# Designing a minibinder for 3-oxoadipate CoA-transferase subunit B

The target is 3-oxoadipate CoA-transferase subunit B from a Candidatus Lokiarchaeota archaeon.

Target sequence: MRYRRVELLVLEASKVIQNGDICVIGQGIPMTAGAIAKREHAPNSIILTEAGMVDVDIFQNLEDIADPGCTKGFSYSINLFDVFTTIVNRGFADLCMLGAAQVDKFGNINTTVVGDYDIMSRSDMKLPGSGGANEFAGHCKRTAITVVGGRFVDKLDYITSPGWLKGGNSRKKAGLPGGPSTVFSQQGIFRFEEDSKEMFLSAIYPNTEVEDIKENVPWDLKTAEDFGGEIKKCSPPSSEHINFMREFEPFLGISGHEGRLLQAQALPGYYEKKNTKNN

Starting binder: MKEKVIERIAEIAKEFYGIEDDDEENTKDFIRLILDALEERGIKDPDVFKLAAVPILEDIANDKGKVKLAEEIKKNSEDILGEELYELLKEYAK

The two are predicted to dock like this:
Amino acid sequence: MRYRRVELLVLEASKVIQNGDICVIGQGIPMTAGAIAKREHAPNSIILTEAGMVDVDIFQNLEDIADPGCTKGFSYSINLFDVFTTIVNRGFADLCMLGAAQVDKFGNINTTVVGDYDIMSRSDMKLPGSGGANEFAGHCKRTAITVVGGRFVDKLDYITSPGWLKGGNSRKKAGLPGGPSTVFSQQGIFRFEEDSKEMFLSAIYPNTEVEDIKENVPWDLKTAEDFGGEIKKCSPPSSEHINFMREFEPFLGISGHEGRLLQAQALPGYYEKKNTKNN
Amino acid sequence: MKEKVIERIAEIAKEFYGIEDDDEENTKDFIRLILDALEERGIKDPDVFKLAAVPILEDIANDKGKVKLAEEIKKNSEDILGEELYELLKEYAK
Repeated sequence: MRYRRVELLVLEASKVIQNGDICVIGQGIPMTAGAIAKREHAPNSIILTEAGMVDVDIFQNLEDIADPGCTKGFSYSINLFDVFTTIVNRGFADLCMLGAAQVDKFGNINTTVVGDYDIMSRSDMKLPGSGGANEFAGHCKRTAITVVGGRFVDKLDYITSPGWLKGGNSRKKAGLPGGPSTVFSQQGIFRFEEDSKEMFLSAIYPNTEVEDIKENVPWDLKTAEDFGGEIKKCSPPSSEHINFMREFEPFLGISGHEGRLLQAQALPGYYEKKNTKNN
Repeated sequence: MKEKVIERIAEIAKEFYGIEDDDEENTKDFIRLILDALEERGIKDPDVFKLAAVPILEDIANDKGKVKLAEEIKKNSEDILGEELYELLKEYAK
């Protein structure tokens, strides 16, 4: 193998971003997918992070209105959170792309690392969207989920972003628009059956067996073949895509507490003020 | 020294999920990618390299779809890494 499966995951995830989309992109893996899309097939997409840090030009006037007198030390995340809330609540977000530590049969997700609650409660380690922005993901037109180092589970420890809830019409009855359309794992790609909203395997990566995927899924996983389709086989990424991803994010796919710390150190400017003390 | 560190981490990975010989060079290329990225950012701390080894091993296991093995690697990191790797990391970081 000349590439990592997470690199193929990122490339395939990038394809759901359409040119001109307003995207809410979670930290980590979804950011690299956004970078590919914006460089190649979606240059006019507007990419917002859960912290509101990327491509906010369309909303500069809202920042001026919200805090015209503040020029110092003000947390930009509070101002960008208000802009982010307005965008999502008014239905401007076409796509939400979120990473998951856990995902269930109906695409409900938990972004909190299992058994690692104390890290999530620390002020320096809090993810901006873990409590509030996950509710906002319920208002996007489409949701794509990435699972790297995560698990498929019968029961989530906590739902941080609703999917199809209990399946069927339960999400619609709850008044939530949209819903999850695609799950990208390191082994394959999953979609949701139109009526039951049950997850099924839609595509596999090279050198992957369906039975190996089923071993990691605790329910009776259906496939595209159960619904009259075919399980697609993904093509390997090109060398150009591999090189771009490795230059953009060399720590791509590294998960867990230590992995997130390393990923944060690898992002240019993300912890710029903290990095000045390490030099 | 970097090649010795790469080889030791790849050997540990083989012990935990049994990488096949034709996959071994891809595993080494990944480990090299991570070490090169740390060096490029001015990080030459053996303790940081040791912390990086755990998520590298977890990613290798997850890449092969061995989710339970990845969880065991996380739980047993001190037993997995051992002093041999740490001594190599100290030499590499000098």

All structures and binding outcomes here are predicted, not measured.

## Helix 2 at the target's P250 and F251

Should the candidate with binder mutations A37M and E71R be considered a downgrade from the starting design?

Prediction: Yes, a large one. Originally, A37 in helix 2 rests against target P250 and F251, and E71 in helix 4 forms a salt bridge with target R151. The candidate yields no reliable complex. Crowding or charge repulsion could be responsible.

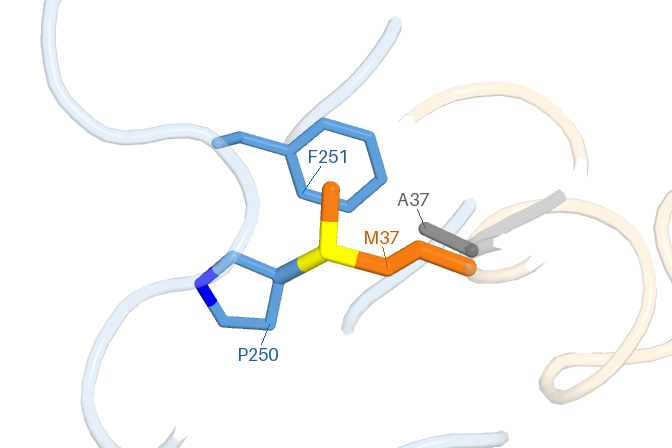
A37M beside target P250 and F251, with the old side chain gray, the new one orange and target residues blue. Here and below, any dashes link polar atoms that lie close in one sampled model; the text follows the consensus of the predictions, so the two can differ.

Would A37I outcompete the starting design?

Prediction: No, it would plausibly lose badly. Again no dependable binding arrangement emerges, this time from one mutation. The space against target P250 and F251 probably fits alanine's methyl group but little more.

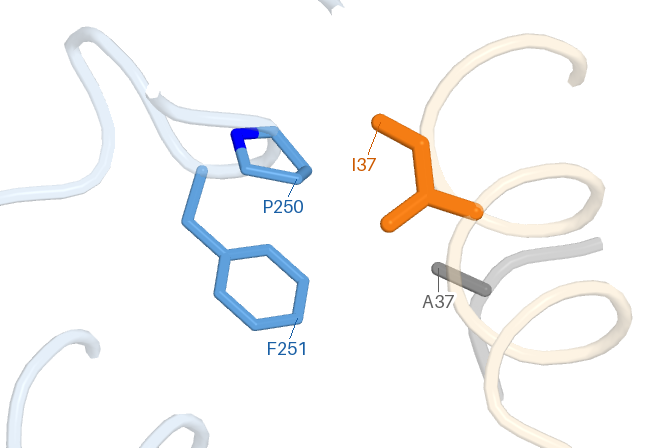
A37I with target P250 and F251.

## Helix 3 and the following loop

Could P55A weaken the predicted interaction?

Prediction: Unlikely; it should strengthen it, and this candidate becomes the current lead. In helix 3, proline touches target I254, E258 and G259, whereas alanine keeps only I254. Neighboring binder V54 now reaches E258. Restoring the backbone NH that proline lacks may let the helix settle better.

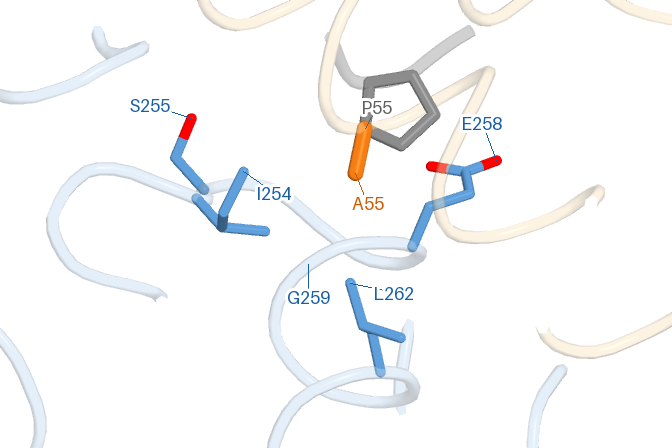
P55A with target I254, E258 and G259.

Is G65A expected to strengthen the binder's hold?

Prediction: No, binding gets weaker. The backbone of this loop glycine hydrogen-bonds to target N216. Alanine loses that bond and leans on target Q187, which loses its bond to binder D63's backbone. The turn may need glycine's flexibility.

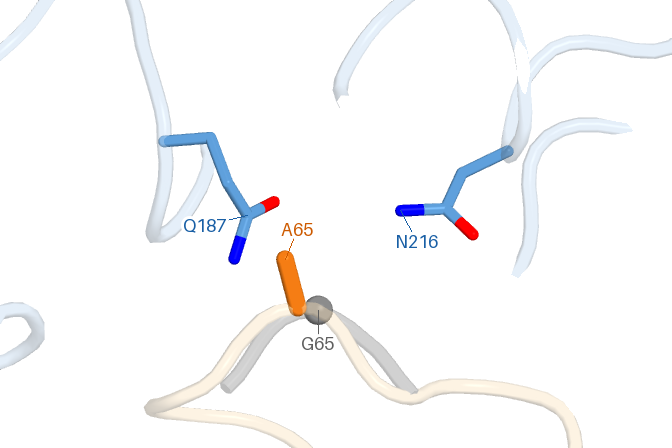
G65A with target Q187 and N216.

Is V54Y with K64L a downgrade from the current lead?

Prediction: No, an upgrade, and both mutations carry forward. In helix 3, tyrosine lies against target E258 as valine does, while position 64 only grazes the target either way. Binder D29 gains a salt bridge to target R2, and D63 a hydrogen bond to target Q186. Neither mutation can be credited alone.

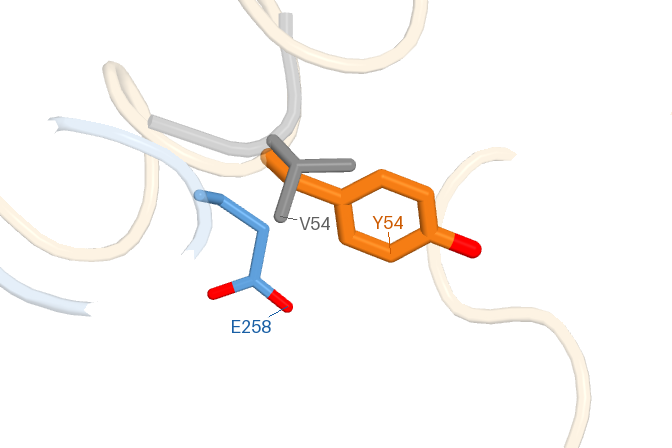
V54Y with target E258.

## Side chains along helices 2 and 3

Would R41Y outcompete the current lead?

Prediction: Plausibly not; they look evenly matched. The helix 2 arginine touches target A266 and L267, and tyrosine keeps only L267. Binder E58 gains hydrogen bonds to the target backbone while D63 loses its bond to target Q186, so the changes may cancel.

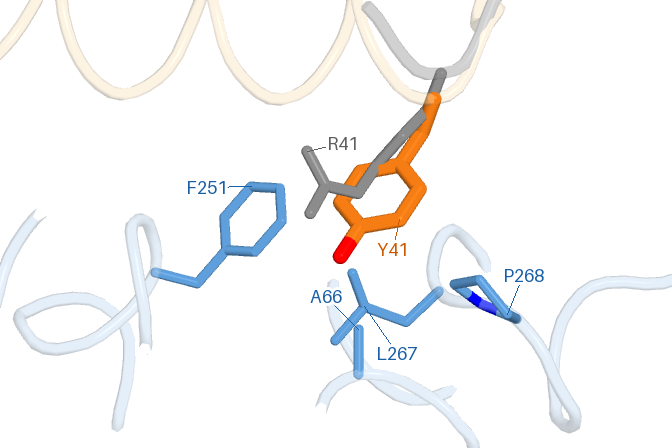
R41Y near target F251, L267 and P268, with the old binder laid onto the new pose.

Could D59A weaken the modelled interaction?

Prediction: Unlikely; it should strengthen it, giving a new current lead. The helix 3 aspartate forms a salt bridge with target R4 and contacts G253. Alanine merely brushes G253 and I254, while binder L33 regains target P250. Perhaps stripping water from the carboxylate costs more than the salt bridge repays.

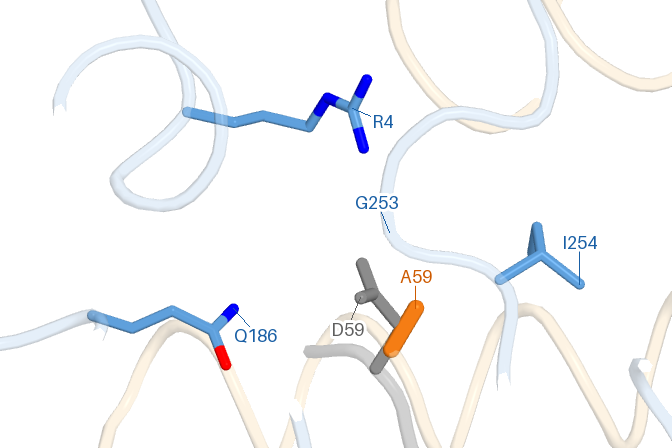
D59A with target R4, G253 and I254.

Is I60V expected to tighten the binder's hold?

Prediction: No, binding stays roughly where it is. Neither side chain at this helix 3 position keeps contact with the target, so removing a carbon has little to disturb there.

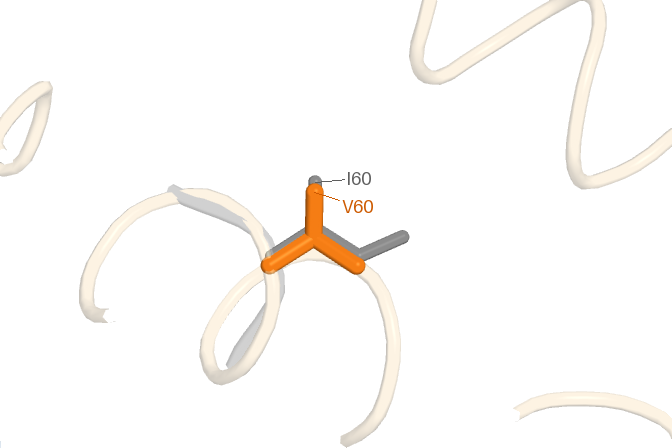
I60V, with no target residue close enough to draw.

## Around the target's R151 and N-terminus

Should V67Y with E71D count as a downgrade?

Prediction: No, essentially a lateral move. In helix 4, V67 rests on target R151, and E71 now only skims it. Tyrosine adds a backbone hydrogen bond to R151 and contact with target N216, and aspartate forms a salt bridge with R151. Binder Y54 and K74 both lose target E258, possibly offsetting these gains.

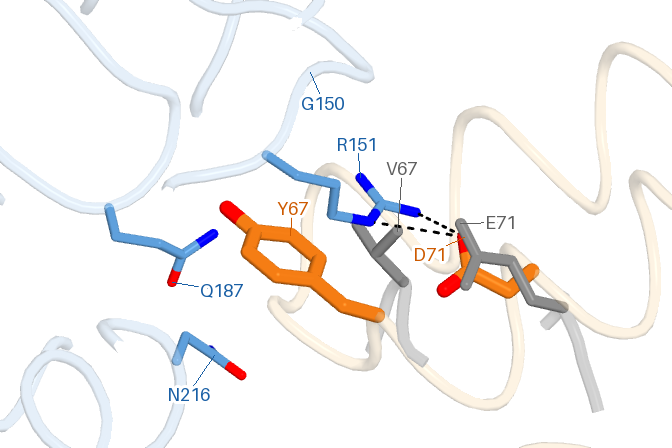
V67Y and E71D with target R151 and N216.

Would N26E with D63Y outcompete the current lead?

Prediction: No, it would plausibly lose by a wide margin. N26 in helix 2 contacts target R2 and hydrogen-bonds to Y3's backbone. D63 in helix 3 hydrogen-bonds with target R5, V6, Q186 and Q187. With both replaced, no credible complex forms. A bulky ring may disrupt D63's network, though neither mutation is isolated.

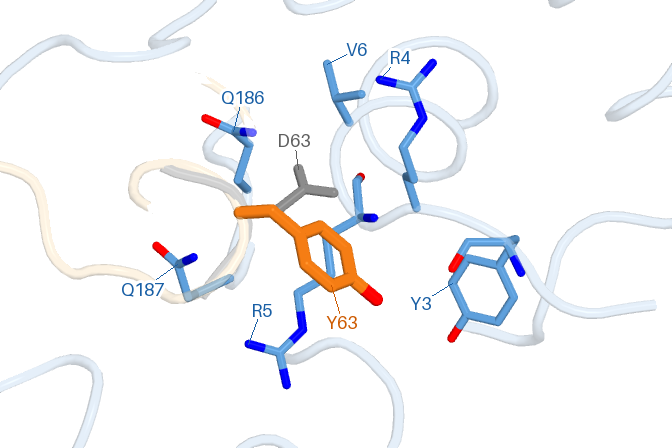
D63Y near target R5, V6, Q186 and Q187, with the variant laid onto the earlier design's pose.

## The helical faces and their margins

Could I31V weaken predicted binding?

Prediction: Unlikely; it should stay similar. This helix 2 position makes no lasting target contact before or after, and the smaller hydrophobic residue seems tolerated.

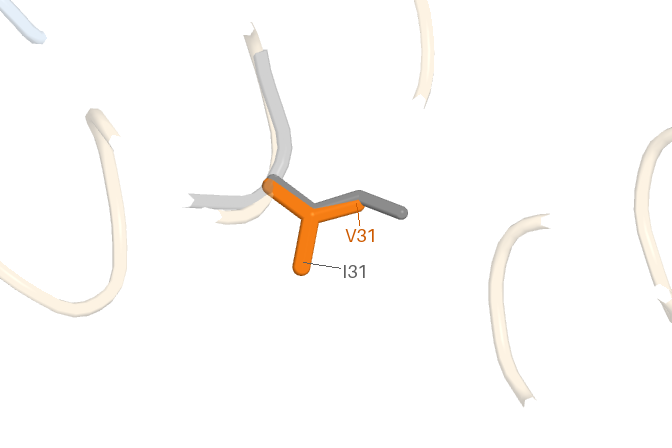
I31V, with no target residue within drawing range.

Is V67Y alone expected to strengthen binding?

Prediction: No, binding stays about level. The ring keeps valine's contact with target R151 and reaches N216, while binder K74 again loses its salt bridge to target E258. Helix 4 apparently has room for tyrosine without profiting from it.

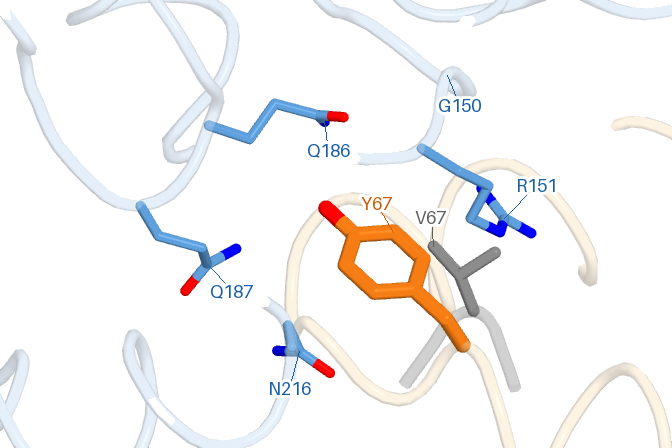
V67Y with target R151 and N216.

Is I34F with A59E a downgrade from the current lead?

Prediction: Yes, a downgrade. In helix 2, phenylalanine keeps isoleucine's contacts with target F251 and I254 and adds R4. Glutamate at 59 presses on target G253, which alanine only brushes, and hydrogen-bonds to Q186. However, binder L33 loses target P250, and D63 loses its bond to target V6. Added bulk or the restored charge may shift the helices.

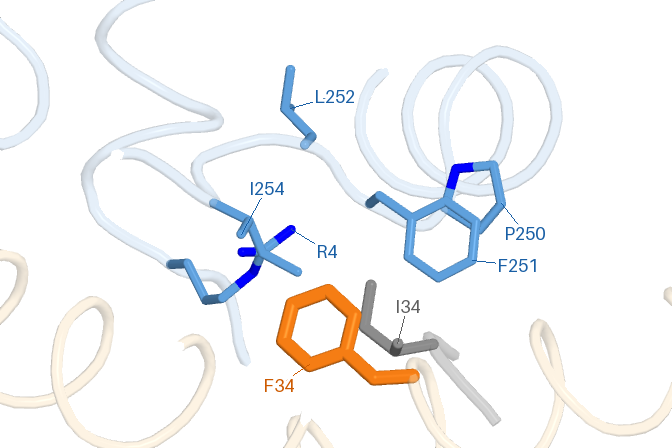
I34F with target R4, F251 and I254.

## The loops and the start of helix 2

Would E20S outcompete the current lead?

Prediction: Plausibly not; they look evenly matched. Neither residue in this loop consistently reaches the target, so the lost charge probably matters little.

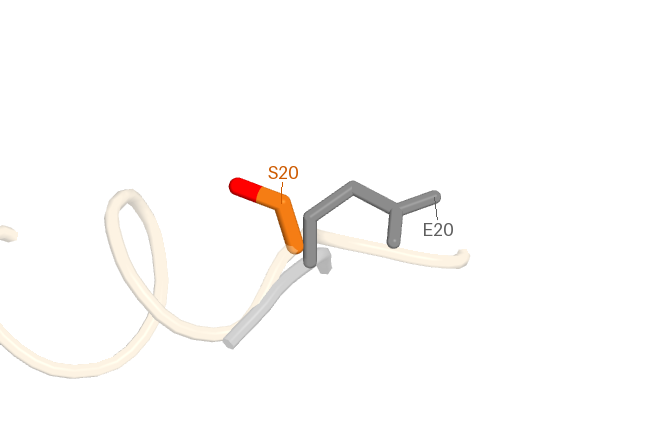
E20S, with no target residue near enough to show.

Could N26I with D29E weaken the modelled interaction?

Prediction: Unlikely; it should stay similar. In helix 2, isoleucine trades asparagine's hydrogen bond to target Y3 for packing along R2, Y3 and R4. The longer acid at 29 switches its salt bridge from target R2 to R246. These look like even exchanges.

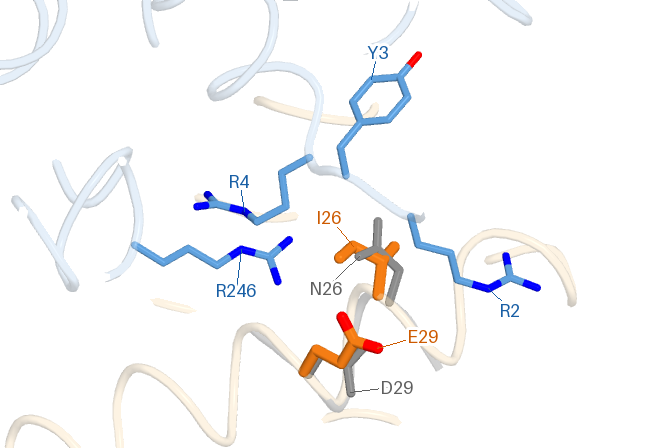
N26I and D29E with target R2, Y3, R4 and R246.

Is N26I alone expected to strengthen the binder's hold?

Prediction: No, binding is roughly unchanged. Packing on target R2, Y3 and R4 again replaces the hydrogen bond, which therefore seems dispensable. Elsewhere, binder V67 gains target N216, while contacts with target L262 and E258 are lost.

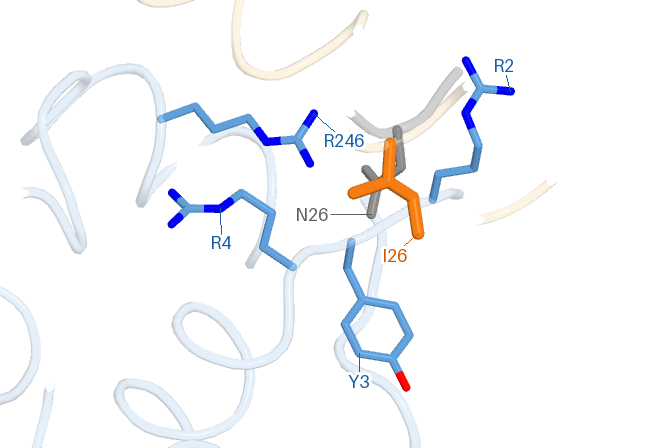
N26I with target R2, Y3 and R4.

Should D45Y with Y54N be considered a downgrade?

Prediction: No, essentially a lateral move. Loop residue D45 has no stable target partner, whereas tyrosine reaches target Y271. In helix 3, asparagine still touches target E258, suggesting that position 54 does not require a ring.

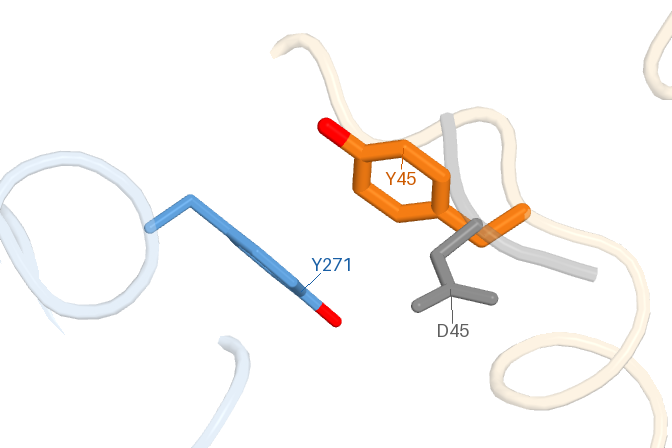
D45Y with target Y271.

## What this target wants

The best design carries V54Y, P55A, D59A and K64L. It is predicted to bind far better than the start, with a confidently modelled interface.

Final binder: MKEKVIERIAEIAKEFYGIEDDDEENTKDFIRLILDALEERGIKDPDVFKLAAYAILEAIANDLGKVKLAEEIKKNSEDILGEELYELLKEYAK

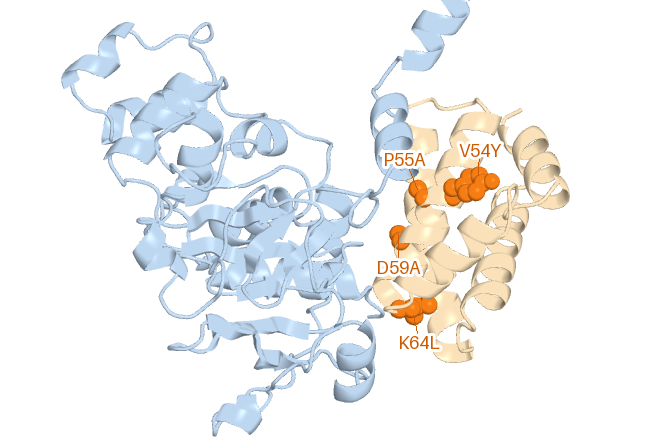
The final complex, with the target pale blue, the binder pale orange and side chains changed from the start as orange spheres.

The predictions favor a close hydrophobic fit of binder L33, I34, A37, L38, A52 and A55 against target P250, F251, I254 and L262. Size matters, and position 37 appears to need a small side chain. Alanine also beats proline at 55 and aspartate at 59, even though it makes less contact.

On the polar side, they favor keeping D63, which bonds to the target's N-terminal backbone and Q186, and a flexible G65 near target N216. The Y54 and L64 pair helps, although their separate contributions are unknown.

The substitutions tried at binder positions 20, 31, 41, 60 and 67 make little difference, as does N26I. The predictions argue against bulk at 37, alanine at 65, and the pairs N26E with D63Y and I34F with A59E. An added contact or salt bridge does not by itself promise stronger predicted binding.